The target is the bacterial hydrogenase assembly chaperone HypC: MCLAIPSKIIEIQGTLAKVSVDGVIRETSLALIDDAQIGDYVIVHAGFAISKLDEFAARQTLEDMRQILAADDARHLSSHTDA

The starting design is a 94-residue minibinder: GNGGNGGLYSAEELFELVDALYIITDDYEEEVEDERSRRDFRDLKREVRELRRELERNEDKEDLLAYFEREIKKLAKKLAAAIYDIMRLKLLHQ

Predicted complex (target, then binder):
Amino acid sequence: MCLAIPSKIIEIQGTLAKVSVDGVIRETSLALIDDAQIGDYVIVHAGFAISKLDEFAARQTLEDMRQILAADDARHLSSHTDA
Amino acid sequence: GNGGNGGLYSAEELFELVDALYIITDDYEEEVEDERSRRDFRDLKREVRELRRELERNEDKEDLLAYFEREIKKLAKKLAAAIYDIMRLKLLHQ
Repeated sequence: MCLAIPSKIIEIQGTLAKVSVDGVIRETSLALIDDAQIGDYVIVHAGFAISKLDEFAARQTLEDMRQILAADDARHLSSHTDA
Repeated sequence: GNGGNGGLYSAEELFELVDALYIITDDYEEEVEDERSRRDFRDLKREVRELRRELERNEDKEDLLAYFEREIKKLAKKLAAAIYDIMRLKLLHQ
């Protein structure tokens, strides 16, 4: 099961970029998207950036994922506090 | 003439991009569990194959390379949208 986790662009050289996910640096291709810049967040699959997100959208995506994972854990521990 | 039109990719590079789209689409078709989503990726994979065939027939027409670049990026956007849809379906099923 694959989730699309936003990765931050930290370096660009031509159509190649280095992206950071939680401090892990990976190389990805920007050839499928337009107007990528250092500091942008991208969705990556199979070594290609598929979609560019602005910082606000990327943070919302990551926060949504954290909340869903936390809610799933809370449902196994306690459900009487769900309001 | 119009050397500033932004045609960054040769036909050979465009083949690499359309083949990348095929690989990504095929991976998601194989990985998804929802049959409606699987059909969407299958249909998109068919669109990618059709675009590849059109590129093959026109690879020596330099005035069409910018068109093919745009079509490849259009399919990439459709692919991204389909990926977001399966992410939302998984969230709803939890």

The site combines the target's loop residues Ala31 and Leu32 with strand residues His45, Phe48 and Ile50, and extends to Ala4 and helical Ile68. The binder meets this largely hydrophobic surface with its first and third helices, adding a salt bridge from its Lys73 to target Asp34. Every structure here is a model, and every verdict on binding is predicted from a modelled interface, not measured. Each candidate is made from, and compared with, the best design so far, called the template.

What does M87W do in the binder's third helix, where methionine rests against target Ala4?

Prediction: The modelled interface is about as good as before. The binder shifts and tryptophan meets target Thr61 instead, apparently trading one contact for another. The template stays.

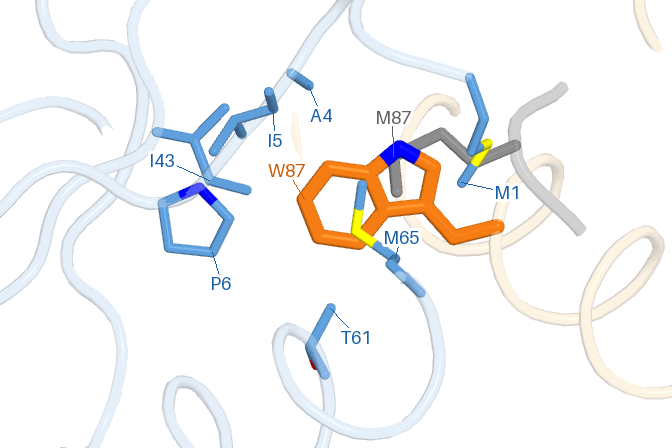
M87W is shown with the old side chain gray, the new one orange and target residues, including Ala4 and Thr61, blue. Here and below, any dashes link polar atoms that lie close in one sampled model; the text follows the consensus of the predictions, so the two can differ.

How does L17V fare, given that this first-helix leucine lies against target Ala31, Leu32 and Phe48?

Prediction: The candidate is predicted to bind worse, and no reliable placement emerges. Valine is shorter and branches near the backbone, so it may fill this hydrophobic patch poorly.

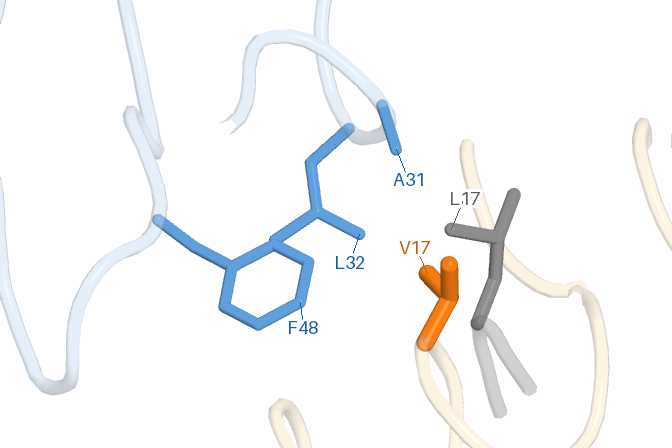
L17V is shown with target Ala31, Leu32 and Phe48.

What follows from Y84F+L91I in the third helix, where tyrosine grazes target Leu53 and leucine contacts target Ile68?

Prediction: The modelled interface improves, and this becomes the template. Phe84 settles against target Ile43 and Leu53, while Ile91 only brushes target Asp64. Losing the hydroxyl may suit the ring's nonpolar neighbours, but neither replacement is tested alone.

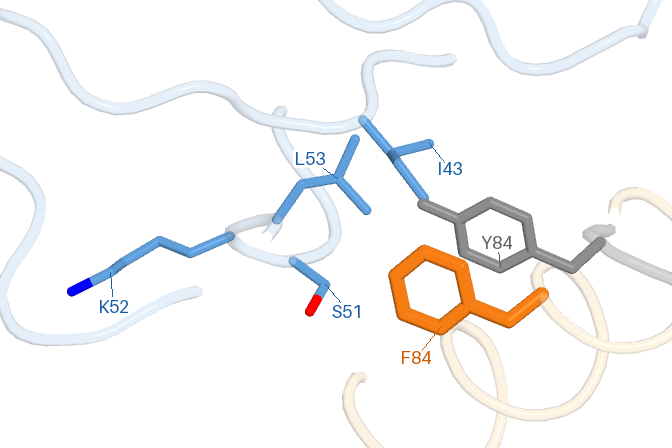
Y84F is shown with target Ile43, Ser51, Lys52 and Leu53.

Where does A76P lead, when this third-helix alanine lightly touches target Leu32 and Ile50?

Prediction: The modelled interface deteriorates sharply, leaving no dependable pose. Proline cannot donate a backbone hydrogen bond and probably distorts the helix where it passes the target.

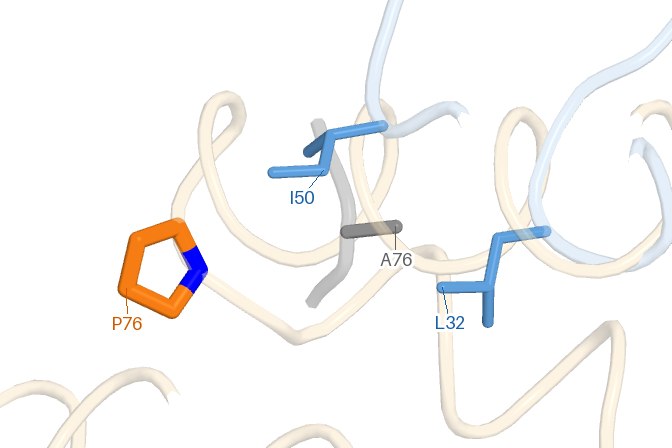
A76P, laid onto the template's pose, is shown with target Leu32 and Ile50.

What about L17I+M87Q, with the leucine now on target Ala31 and Leu32, and the methionine on target Thr61?

Prediction: This pair is predicted to bind worse. Ile17 keeps both partners, and Gln87 meets target Leu3 and Ala4, hydrogen bonding to the latter's backbone. Binder Leu21, however, loses target Leu32. Altered branching at 17 or polarity at 87 could be responsible.

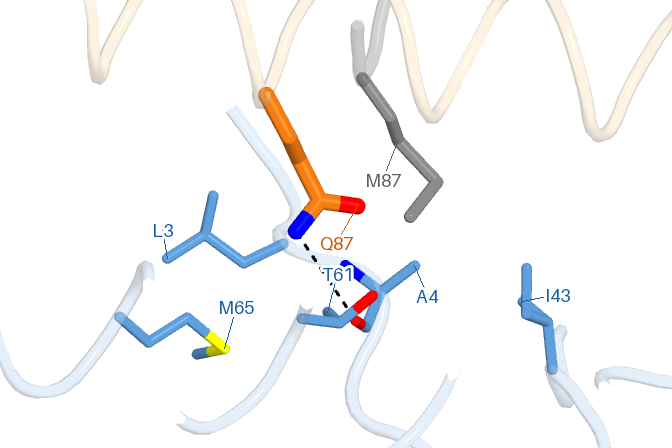
M87Q is shown with target Leu3, Ala4, Ile43, Thr61 and Met65.

How does the first helix respond to A20V, at an alanine lying against target Phe48?

Prediction: The modelled interface deteriorates. Valine still meets Phe48, so the contacts offer no explanation. Its extra bulk or weaker preference for helices may matter.

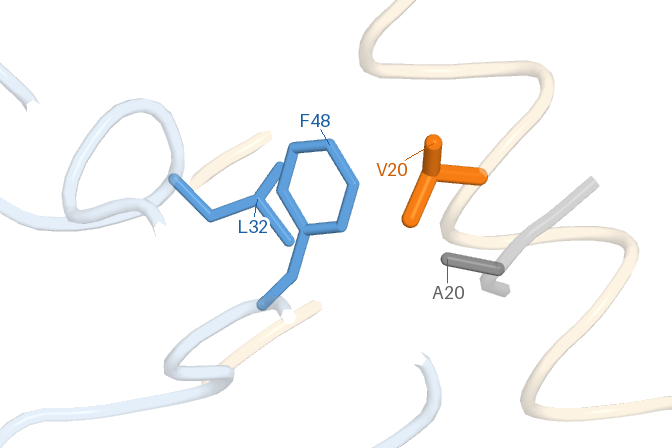
A20V is shown with target Leu32 and Phe48.

What comes of K90T, replacing a third-helix lysine that has no consistent partner on the target?

Prediction: Predicted binding is essentially unchanged, and the template stays. Threonine skims target Ile68, while binder Tyr9 loses target Thr15. Neither side chain at 90 seems to contribute much in this pose.

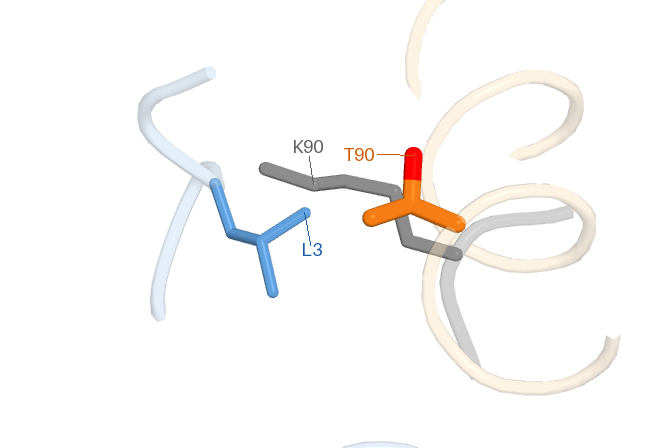
K90T is shown with target Leu3, the old binder laid onto the new pose.

What happens with A80K, where the third-helix alanine just reaches target Ile50 and Ser51?

Prediction: The candidate is predicted to bind far worse, and its position on the target is uncertain. The helix probably runs too close to this strand to admit a long, charged side chain.

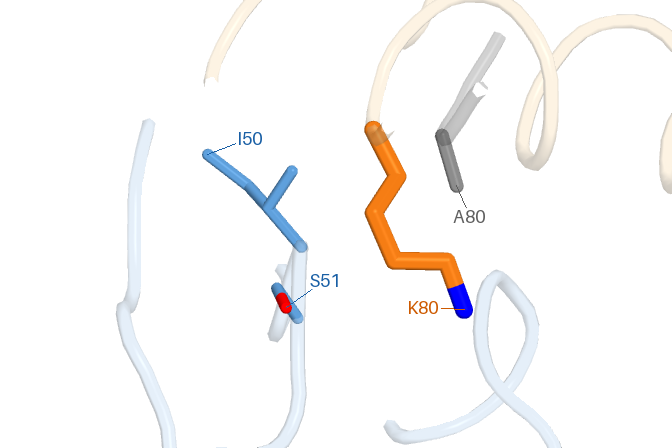
A80K is shown with target Ile50 and Ser51.

How does D27E turn out, lengthening a first-helix acid that hydrogen bonds to target His45?

Prediction: The modelled interface deteriorates. Glutamate keeps the bond, and binder Ile24 even gains target Ala46, so the contacts do not account for the result. The longer side chain may be more costly to hold in place.

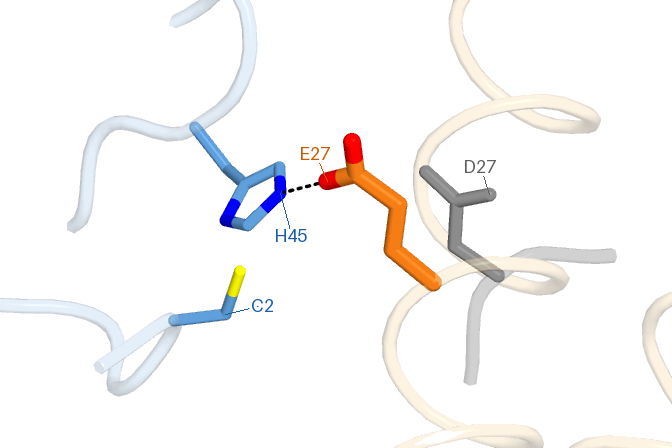
D27E is shown with target Cys2 and His45.

And A80L, which puts a hydrophobic side chain in place of the alanine skirting target Ile50 and Ser51?

Prediction: Again the modelled interface deteriorates greatly, with no trustworthy pose. Since charged and nonpolar replacements both fare badly, size is the likely problem.

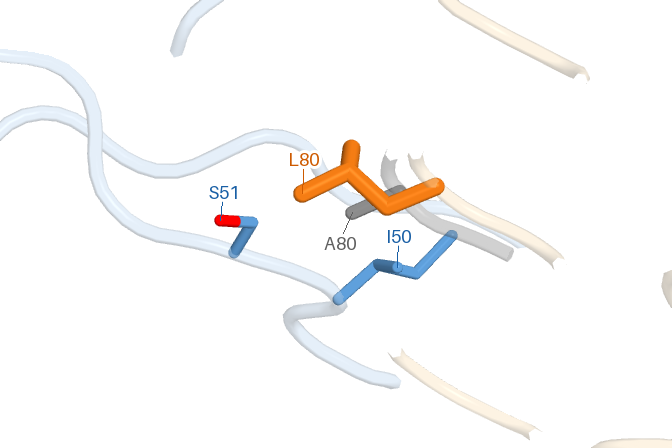
A80L is shown with target Ile50 and Ser51.

What does A76L bring to the spot where alanine brushes target Leu32 and Ile50?

Prediction: The candidate is predicted to bind worse. Leucine does engage target Leu32, Ile33 and Ile50, while binder Tyr9 gives up target Thr15 and hydrogen bonds to the backbone of target Ala31. The added bulk may disturb how the binder sits, despite the added contact.

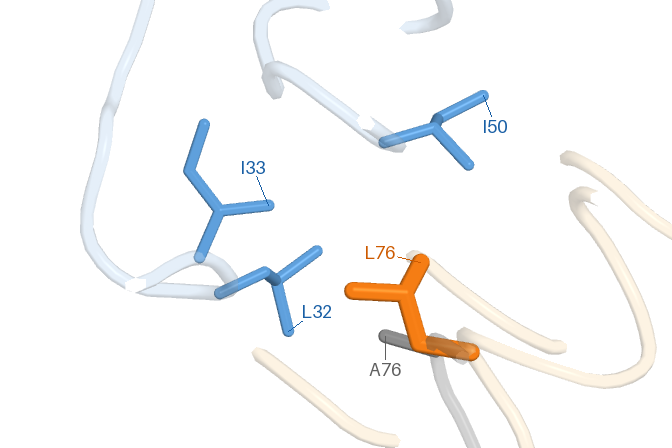
A76L is shown with target Leu32, Ile33 and Ile50.

What results from A20D+L21I, at first-helix neighbours that contact target Phe48 and Leu32, respectively?

Prediction: The modelled interface deteriorates severely, and no convincing arrangement appears. Burying a charge against an aromatic ring is a plausible cause, although the isoleucine may share the blame.

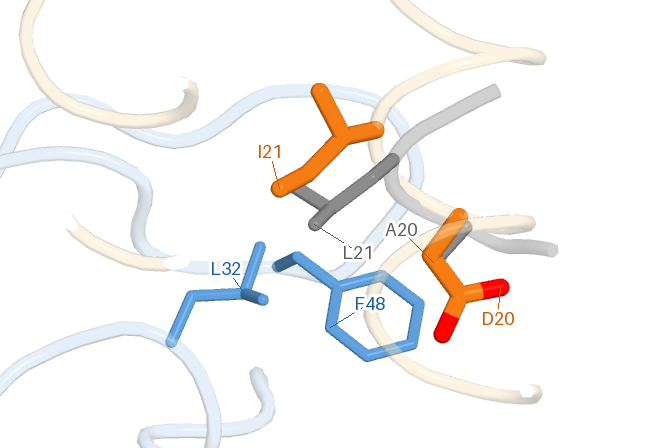
A20D+L21I is shown with target Leu32 and Phe48.

How does L17F+Y28L fare in the first helix, where leucine meets target Ala31 and Leu32, and tyrosine leans on target His45?

Prediction: The pair is predicted to bind worse. Phe17 keeps the same partners, but Leu28 contacts target Leu3 instead, and binder Asp27 loses its bond to His45. A looser hold on that histidine could explain the decline, as could the ring at 17.

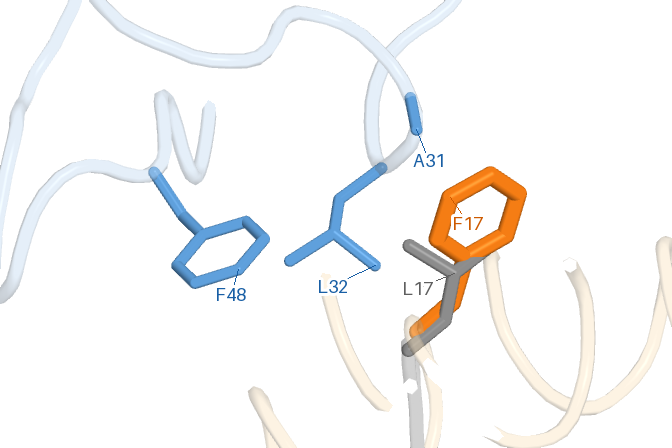
L17F is shown with target Ala31, Leu32 and Phe48.

What does A80G do, removing the methyl group that grazes target Ile50 and Ser51?

Prediction: The modelled interface improves greatly, and this candidate becomes the template. Glycine lightly touches target Ile43, Ile50 and Ser51, and binder Met87 gains target Ile43 and Met65. Glycine usually destabilizes helices, but here it probably lets the helix lie closer, consistent with the results for lysine and leucine.

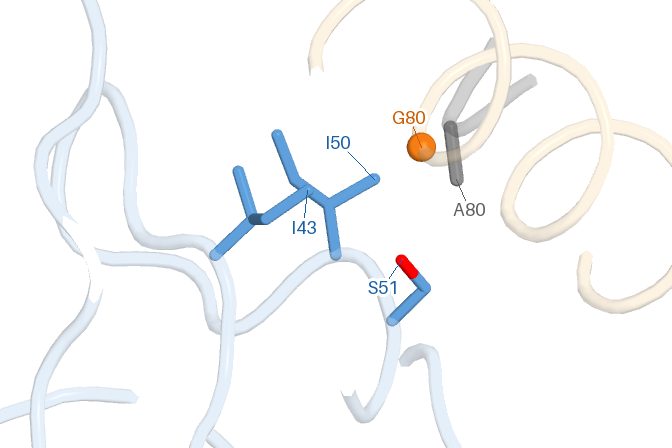
A80G is shown with target Ile43, Ile50 and Ser51.

What is the effect of A76R, now that this alanine sits against target Leu32?

Prediction: The candidate is predicted to bind much worse. Arginine contacts target Leu32 and Ile33 and hydrogen bonds to the Leu32 backbone. Elsewhere, binder Tyr28 and Ile86 gain target Leu3, and binder Ile83 gains target Ile50. Yet binder Lys73 stops resting on target Asp34, and Met87 loses its newly won partners. As with leucine, bulk at 76 seems to unseat the helix.

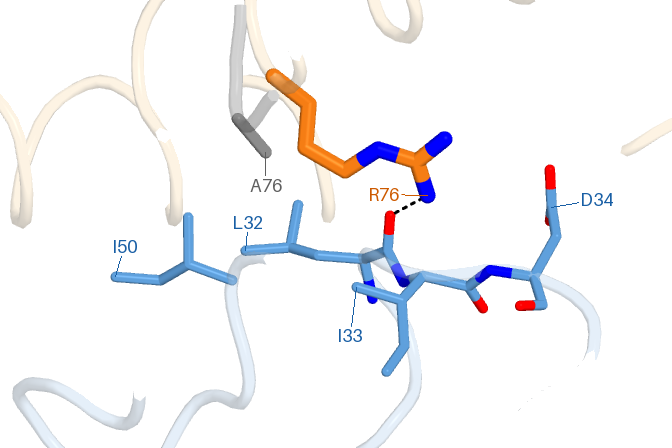
A76R is shown with target Leu32, Ile33, Asp34 and Ile50.

Where does K90W lead, with the lysine in this template lying against target Met1 and Leu3?

Prediction: The modelled interface improves, making this the template. Tryptophan retains Leu3 and reaches target Ile68. Its broad ring probably covers these hydrophobic side chains better than a flexible lysine can.

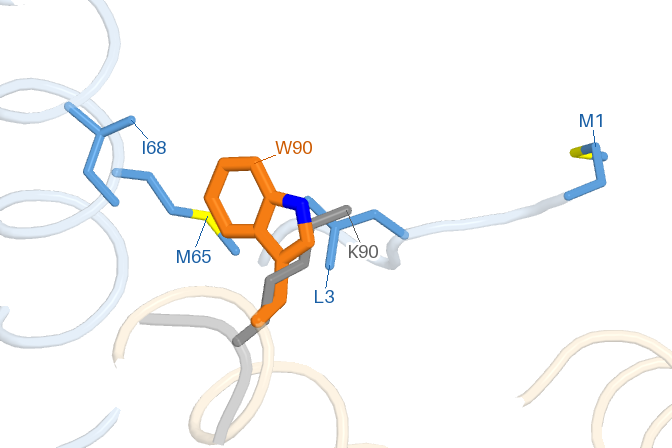
K90W is shown with target Met1, Leu3, Met65 and Ile68.

What about D27N+F84L, where aspartate hydrogen bonds to target His45 and phenylalanine contacts target Leu53 and Ala57?

Prediction: The modelled interface deteriorates markedly. Asn27 merely grazes His45, and Leu84 keeps only Leu53. Binder Met87 loses target Ile43 and Thr61, and binder Arg88 loses its hydrogen bond to Thr61. Removing the charge, the ring or both may loosen the fit.

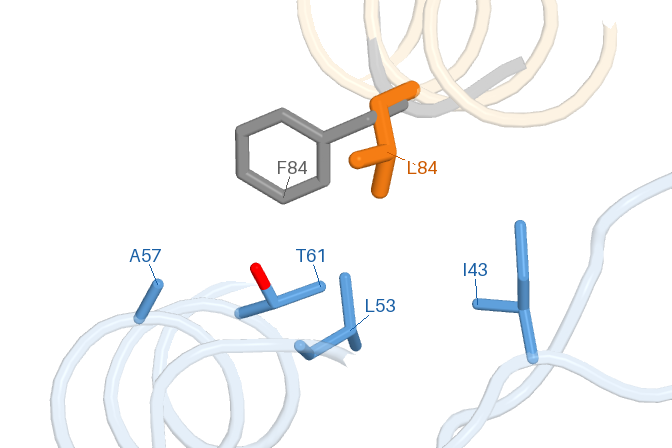
F84L is shown with target Ile43, Leu53, Ala57 and Thr61.

The best design carries A80G+Y84F+K90W+L91I and is predicted to bind far better than the start, with a confidently modelled interface: GNGGNGGLYSAEELFELVDALYIITDDYEEEVEDERSRRDFRDLKREVRELRRELERNEDKEDLLAYFEREIKKLAKKLGAAIFDIMRLWILHQ

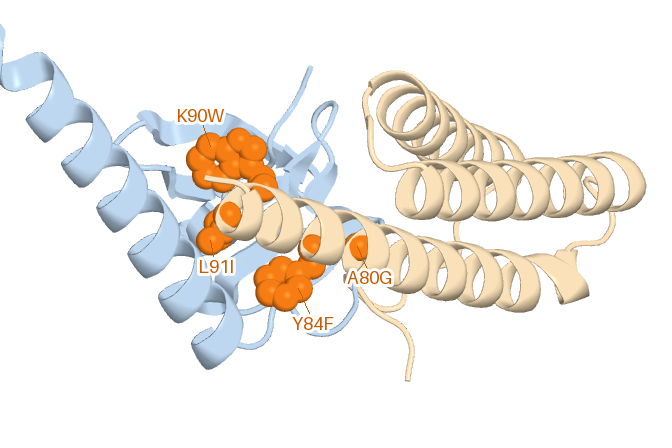
The final complex has the target in pale blue, the binder in pale orange and the side chains that differ from the start as orange spheres.

What, then, does HypC want from a binder? Along the first helix, the predictions favor Leu17, a small Ala20 and Leu21 over the target's Ala31, Leu32 and Phe48 patch. Binder Ile24, Asp27 and Tyr28 gather around target His45, with the shorter acid preferred at 27.

Along the third helix, they favor small residues where the target comes close: alanine at 76 and especially glycine at 80. Farther along, they favor large hydrophobic ones, with Phe84 on target Leu53 and Ala57, Met87 among target Ala4, Ile5, Pro6, Ile43, Thr61 and Met65, and Trp90 and Ile91 on target Ile68. Salt bridges from binder Lys73 to target Asp34 and binder Arg88 to target Asp64 flank this stretch, though neither binder residue is varied.

The predictions argue against bulk at 20, 76 and 80, proline at 76, shortening Leu17, and probably charge against target Phe48. In these models, an extra contact or hydrogen bond is of little use when the rest of the binder sits less well.